Researcher: What surface does this antibody Fv cover on its target, an acyl carrier protein from Cytophagales?

The target sequence is: MYNKVVISVLQNVLSTHQKELTSKTDFKSLGATAAELNWVLFETEQRLHIQLPEVAITQDSTIKDLLKTVVVSYPV

The starting design is: VH: EVQLVQSGPELKKPGASVKVSCKASGYTFTDYSINWVRQAPGQGLEWMGWILTRLGKPTYADDFKGRFVFSLDTSVSTAYLQISSLKAEDTAVYYCERDDKTSNWGQGTLVTVSS VL: DIQVTQSPSSLSASVGDRVTITCITSTDVLSELNWYQQKPGKVPKLLISGASKLQPGVPSRFSGSGSGTDFTLTISSLQPEDVATYYCLQDTSLIWTFGQGTKVEIK

Folding the sequences together gives this model.
């Protein structure tokens, strides 16, 4: 499932072990920098063997927006 | 300030088509996906799917794969729901919703399909 | 495919009563369960997100609890303006599933 991989990447890159990661959490409220967000996108691409669209996700985006972007980028 | 304003009510005959619009304002349209939700008279809420506005790519719930098409016109910050080959059972209020942490809904569009 | 079973389907209570509404999901949705209020002729309004996060402007008599598969919405002291249909929504990432709704009325 794409969401398990994405959640694992988020936890590793953002160094979060907060139980309240929800799909509606935005990256800005997690304290994610632009660099960390780029790292999240890069790791997601590597683990899932996909290409995410250019400028798909910003700090105002939510975890759900990232998951939706992954789904539409994955040829399943 | 965030607003989703939907097109007005529609009265259609079976077999016709309808296109419901949902015009967004007060935010950057391509930053948020749009959900579509149906509510038949006296019934509960039923999720139809979403469209990722940044890419114009829809995803449909299983019961809505077929006659239901989500689309966009980003130049006017508007999402559309088109229903073809209308059936009496399509009579419902159709809502658009901005999928975010605060959950902003359009006012709903009643589509009535009657002989 | 995640199923959501909401109970009861309807209830009547007196002003001041404590009201509880439950949702049970067919699989673990963590805390990805939301509660909506829909008054007659109105659009749905988000009351609680993430199982327990009360939305701005929502009266404190509303609260949510639960995680995993069992979730509860509580109205600690029912008021006349709380007459509505309440829906739970699971939205784990990509699929929304609404409960069938609970119609709340005043005796």
């Amino acid at each position: 499932m794409y969401n398990k991989v994405v959640i694992s990447v988020l936890q590793n890159v953002l160094s979060t072990h907060q139980k309240e990661l929800t799909s509606k959490t935005d990256f800005k409220s997690l304290g994610a920098t632009a660099a960390e967000l780029n790292w999240v996108l890069f790791e997601t691409e590597q683990r899932l063997h996909i290409q995410l669209p250019e400028v798909a996700i910003t700090q105002d985006s939510t975890i759900k927006d990232l998951l939706k972007t992954v789904v539409v980028s994955y040829p399943v | 300030e965030v607003q989703l304003v939907q097109s007005g009510p529609e009265l259609k005959k079976p077999g016709a088509s309808v296109k419901v619009s949902c015009k967004a304002s007060g935010y950057t349209f391509t930053d948020y996906s749009i959900n579509w939700v149906r509510q038949a008279p006296g019934q509960g809420l039923e999720w139809m799917g979403w469209i990722l506005t940044r890419l114009g790519k829809p995803t449909y719930a299983d019961d809505f794969k077929g006659r239901f098409v989500f689309s966009l016109d980003t130049s006017v910050s508007t999402a559309y729901l088109q229903i073809s080959s209308l059936k009496a059972e399509d009579t419902a209020v159709y809502y658009c919703e901005r999928d975010d942490k605060t959950s902003n809904w359009g006012q709903g569009t009643l589509v009535t399909v009657s002989s | 495919d995640i199923q959501v079973t909401q109970s009861p389907s309807s209830l009547s209570a007196s002003v001041g009563d404590r009201v509880t509404i439950t949702c049970i999901t067919s699989t673990d949705v963590l805390s990805e369960l939301n509660w909506y209020q829909q008054k007659p002729g109105k659009v749905p309004k988000l009351l609680i997100s993430g199982a327990s996060k009360l939305q701005p402007g929502v009266p404190s008599r509303f609260s949510g609890s639960g995680s995993g598969t069992d979730f509860t919405l509580t109205i600690s002291s029912l008021q006349p303006e709380d007459v509505a249909t309440y829906y739970c929504l699971q939205d784990t990432s990509l699929i929304w599933t609404f409960g069938q709704g609970t119609k709340v009325e005043i005796k």

Modeller: It covers a helical face and neighbouring loops, where lysines lie beside hydrophobic side chains. All structures and outcomes here are computed predictions, with no measured affinities behind them. H: and L: mark the binder's heavy and light chains, and target residues have no prefix. Numbering is sequential along each chain.

Researcher: The starting design is the current lead. What happens with S to F at position H:33, W to D at H:50 and D to N at L:91?

Modeller: Computed binding goes down sharply. In the lead, H:S33 in CDR-H1 hydrogen-bonds to K68, H:W50 in CDR-H2 rests against K68 and V72, and L:D91 in CDR-L3 forms salt bridges with K24 and K64. The variant has no reliable pose, so lost packing and lost charge pairing are only likely causes.

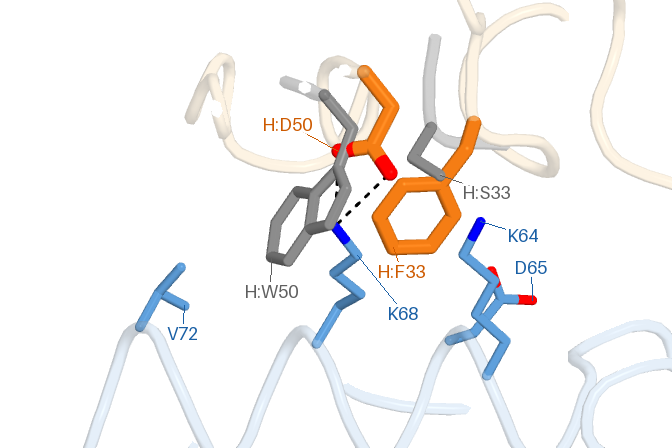
W to D at H:50 and S to F at H:33 near K64, K68 and V72, with old side chains gray, new ones orange and target residues blue. The close-ups each come from a single predicted structure, whose polar contacts are dashed; the text goes by what most predictions agree on, which may be fewer bonds.

Researcher: What about D to N at position L:91 with S to N at L:93?

Modeller: That ranks lower than the current lead. L:S93 only grazes N3, while L:D91 pairs with lysines. Asparagine keeps roughly the shape of aspartate without its charge, which may explain the drop, though the new contacts are uncertain.

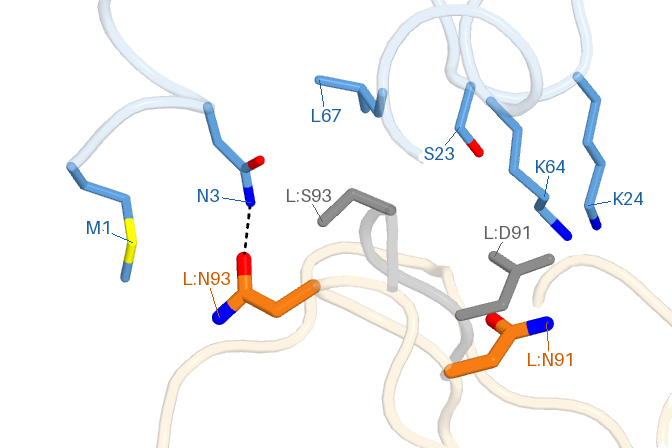
D to N at L:91 and S to N at L:93, with N3, K24 and K64.

Researcher: And in CDR-H2, R to E at position H:54 with L to T at H:55?

Modeller: The pair is predicted to be damaging. H:R54 lies against V55 and A56 and hydrogen-bonds to their backbone, while H:L55 touches P53. Neither replacement can be placed with confidence. Glutamate cannot donate hydrogen bonds as arginine does, and threonine offers less hydrophobic surface, so either could contribute.

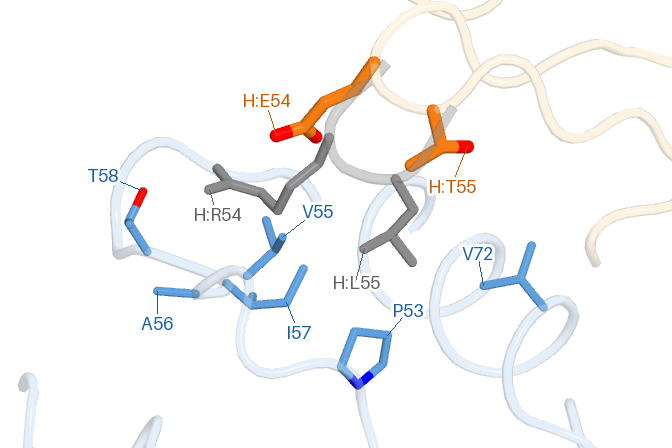
R to E at H:54 and L to T at H:55, with P53, V55 and A56.

Researcher: How does a round with L to W at position H:52, E to N at L:32 and N to Y at L:34 fare?

Modeller: It ranks about level, and the current lead stays. In CDR-H2, H:W52 covers K68, T69 and V72 as leucine does. In CDR-L1, L:N32 keeps the T22 contact and the bond to the S23 backbone, but loses the bond to its side chain. L:Y34 newly reaches K24, and the L:D91 backbone bonds to S23. However, H:W50 leaves V72 and H:L55 leaves P53, so gains and losses may cancel.

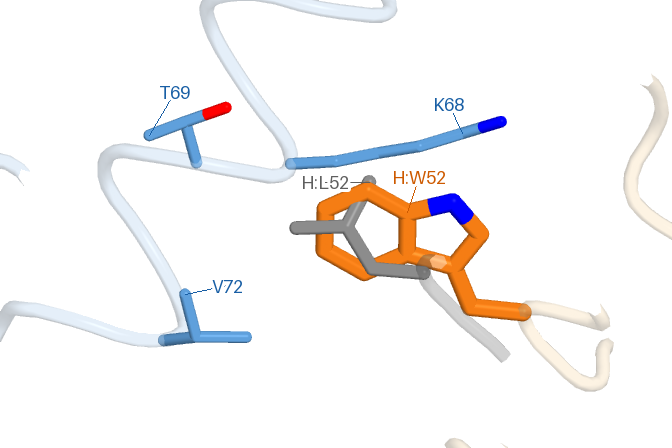
L to W at H:52, with K68, T69 and V72.

Researcher: What of L to Y at position H:52, S to T at L:31 and S to A at L:93?

Modeller: Computed binding goes down. Both serines have little contact with the target, whereas H:L52 sits against K68, T69 and V72. Bulk alone is a poor explanation, since tryptophan fits there. Without a dependable pose, the cause stays open.

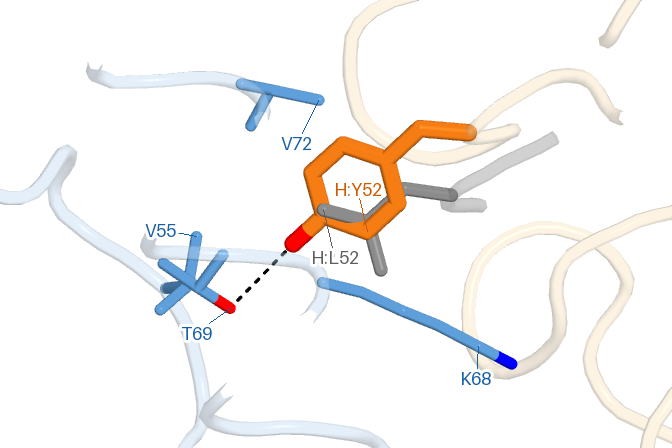
L to Y at H:52, with V55, K68, T69 and V72.

Researcher: Suppose the edits are S to L at position H:33 and R to L at H:54.

Modeller: The design ranks lower. Leucine side chains cannot make the hydrogen bonds that H:S33 makes to K68 or H:R54 makes to the V55 and A56 backbone. Crowding beside K68 is also possible, but the new arrangement is unresolved.

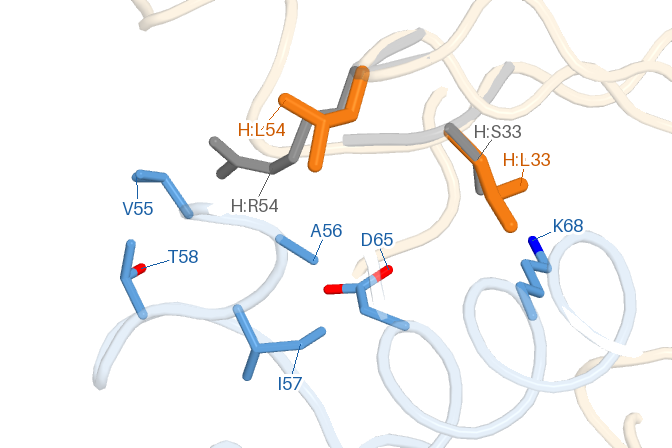
R to L at H:54 and S to L at H:33, laid onto the earlier design's pose, with V55, A56 and K68.

Researcher: In CDR-L3, what follows from T to N at position L:92 and L to Y at L:94?

Modeller: Computed binding goes up, and this becomes the current lead. L:T92 has no steady contact, while L:N92 brushes N3 and S23. L:L94 lies against L67, K68 and V71; L:Y94 keeps V71 and reaches Y2 instead. Elsewhere, H:R54 stops packing against V55. The larger aromatic side chain plausibly suits the surface between Y2 and V71, though the edits share the credit.

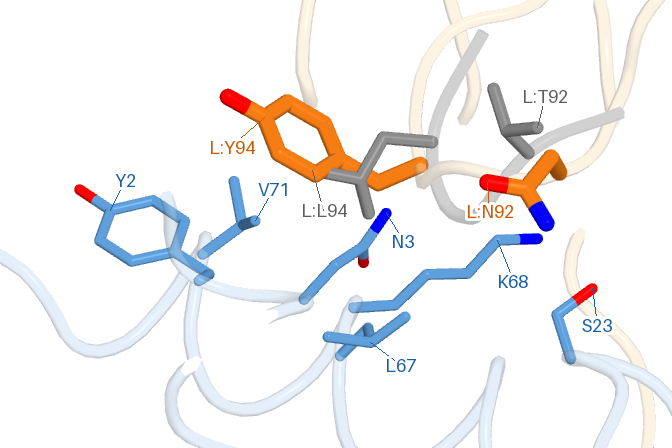
L to Y at L:94 and T to N at L:92, with Y2, N3, S23 and V71.

Researcher: With those carried forward, how about L to I at position H:55, T to V at H:59 and D to N at H:99?

Modeller: Together they are predicted to be damaging. H:L55 touches P53, H:T59 skims V71 and V72, and H:D99 in CDR-H3 forms salt bridges with K64 and K68. Neutralising that aspartate is the likeliest cost, but no trustworthy pose confirms it.

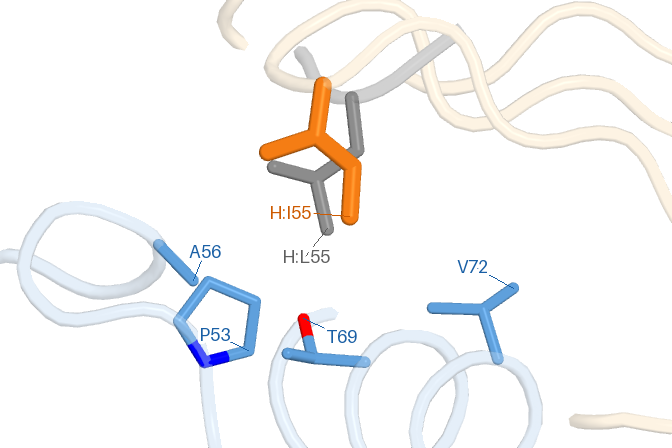
L to I at H:55, with P53, A56, T69 and V72.

Researcher: And D to L at position L:91 with N to D at L:92?

Modeller: That ranks far lower. Leucine cannot reproduce the salt bridges from L:D91 to K24 and K64. An aspartate next door, where L:N92 only brushes N3 and S23, does not rescue the design. The new geometry is unclear, but the charge's exact location seems to matter.

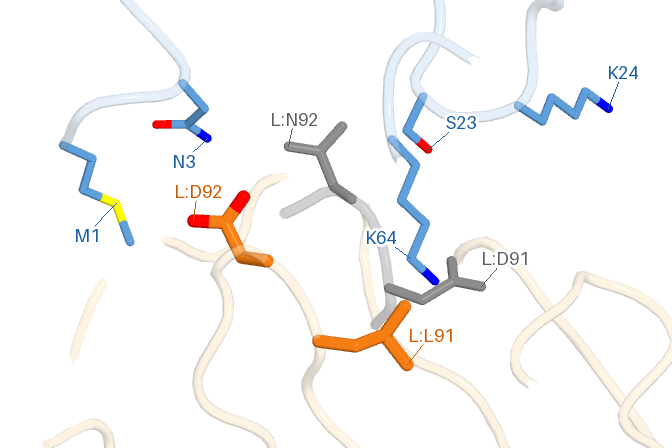
D to L at L:91 and N to D at L:92, with N3, S23, K24 and K64.

Researcher: What does L to I at position H:55 do alongside D to A at H:100 and D to W at L:91?

Modeller: Computed binding goes down steeply. In the lead, H:L55 meets P53 and H:D100 in CDR-H3 just reaches K24. The variant cannot be reliably positioned, but it removes acids near K24 and puts a bulky ring where L:D91 pairs with lysines, probably a poor match.

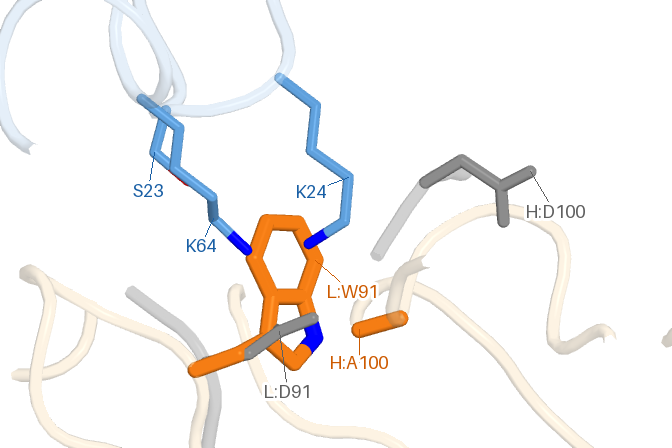
D to W at L:91 and D to A at H:100, laid onto the earlier design's pose, with S23, K24 and K64.

Researcher: How about R to T at position H:54 with D to G at H:100?

Modeller: These are predicted to be tolerated, with little change, and are not carried forward. H:T54 only grazes A56, giving up arginine's packing and backbone hydrogen bond. H:G100 stays marginally in touch with K24, and H:K101 gains a salt bridge with D26. Neither original side chain appears essential, though that bridge may compensate.

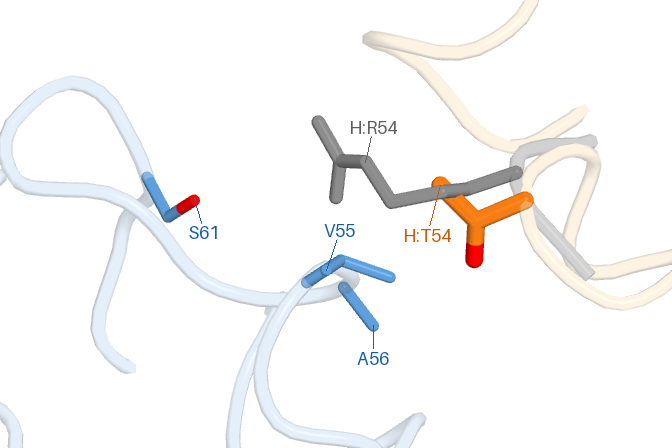
R to T at H:54, with V55, A56 and S61.

Researcher: What comes of S to W at position H:33, D to W at H:99 and K to N at H:101?

Modeller: This round is predicted to be severely damaging. H:S33 and H:D99 give K68 small polar partners, and H:D99 also pairs with K64, while H:K101 only skims K24 and D26. Tryptophans could crowd the lysines as well as removing a countercharge, although no clear pose emerges.

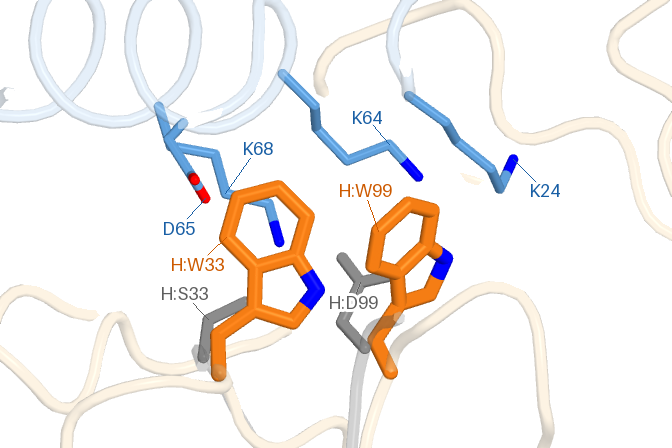
D to W at H:99 and S to W at H:33, laid onto the earlier design's pose, with K64, D65 and K68.

Researcher: And D to Y at position H:99 with E to W at L:32?

Modeller: The variant ranks much lower. In the current lead, L:E32 lies against T22 and S23, hydrogen-bonds to S23 and pairs with K24. The new rings' placement is uncertain, but replacing both acids presumably deprives K24, K64 and K68 of charged partners.

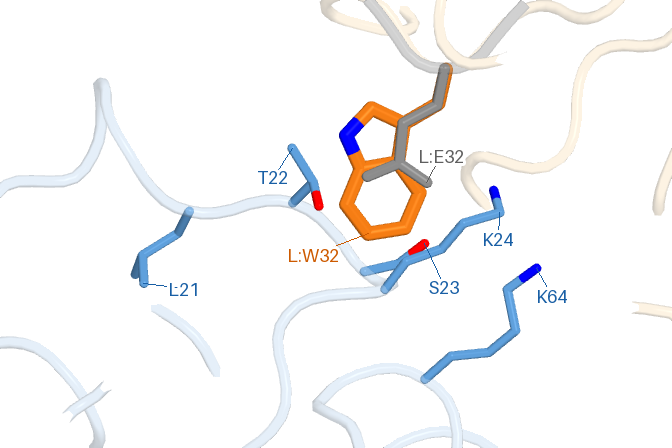
E to W at L:32, with T22, S23, K24 and K64.

Researcher: What about L to I at position H:52, R to Y at H:54 and E to Q at L:32?

Modeller: Computed binding goes down a long way, leaving no credible pose. Isoleucine branches differently where H:L52 meets K68, tyrosine replaces the arginine beside A56, and glutamine removes a charge near K24. Yet each position accepts another replacement in an earlier round, so the old contacts don't explain so large a fall.

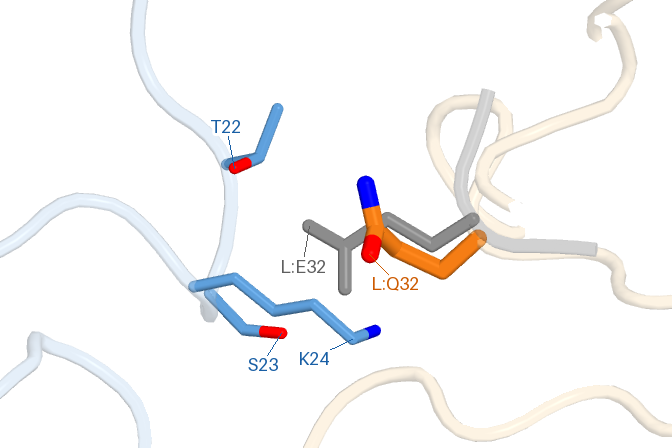
E to Q at L:32, with T22, S23 and K24.

Researcher: How do R to N at position H:54, T to K at H:59 and S to G at L:93 fare?

Modeller: The design ranks far higher and becomes the current lead. H:N54 only brushes A56, and H:L55 leaves P53. H:K59 in CDR-H2 settles against V71, which threonine merely skims, probably using its long hydrocarbon stem. L:G93 trades slight contact with N3 for S23, L67 and K68, staying near K64. L:Y94 gains packing against L67 and a hydrogen bond to the Y2 backbone, while H:L52 regains V72. Glycine may let CDR-L3 sit closer, but no edit is isolated.

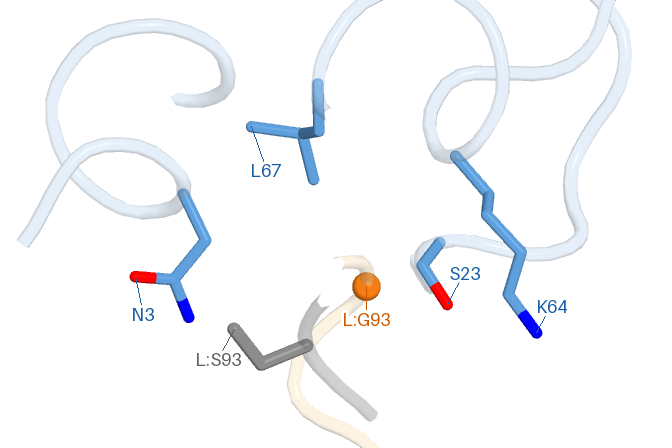
S to G at L:93, with N3, S23, K64 and L67.

Researcher: Which design is best overall?

Modeller: That one, which ranks far higher than the start and has a moderately confident predicted interface. It carries H:N54, H:K59, L:N92, L:G93 and L:Y94.

Its sequence is: VH: EVQLVQSGPELKKPGASVKVSCKASGYTFTDYSINWVRQAPGQGLEWMGWILTNLGKPKYADDFKGRFVFSLDTSVSTAYLQISSLKAEDTAVYYCERDDKTSNWGQGTLVTVSS VL: DIQVTQSPSSLSASVGDRVTITCITSTDVLSELNWYQQKPGKVPKLLISGASKLQPGVPSRFSGSGSGTDFTLTISSLQPEDVATYYCLQDNGYIWTFGQGTKVEIK

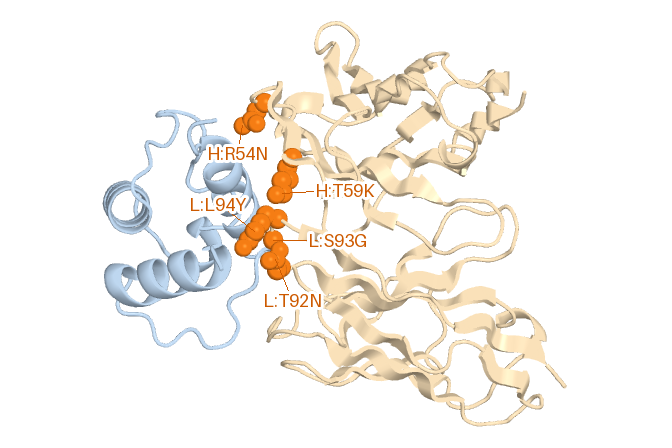
The whole final complex, with the target pale blue, the binder pale orange and side chains that differ from the start as orange spheres.

Researcher: So what does this target want from a binder?

Modeller: The predictions favor acids and small polar groups facing its lysines: H:D99 for K64 and K68, L:D91 for K64, and H:S33 for K68. Every round replacing one of these ranks lower, though always with accompanying edits. L:32 seems to suit a hydrogen-bonding partner for S23, such as glutamate or asparagine.

Around that polar centre, they favor aromatic or long side chains over the helices: H:W50, H:L52, H:K57 and H:K59 around V71 and V72, and L:Y94 against Y2, L67 and V71, with glycine beside it. Close contact with P53 and A56 looks dispensable, and H:54 can be small, polar and neutral. Above all, the predictions argue against neutralising H:D99 or L:D91, or putting bulky hydrophobic side chains there or at H:33.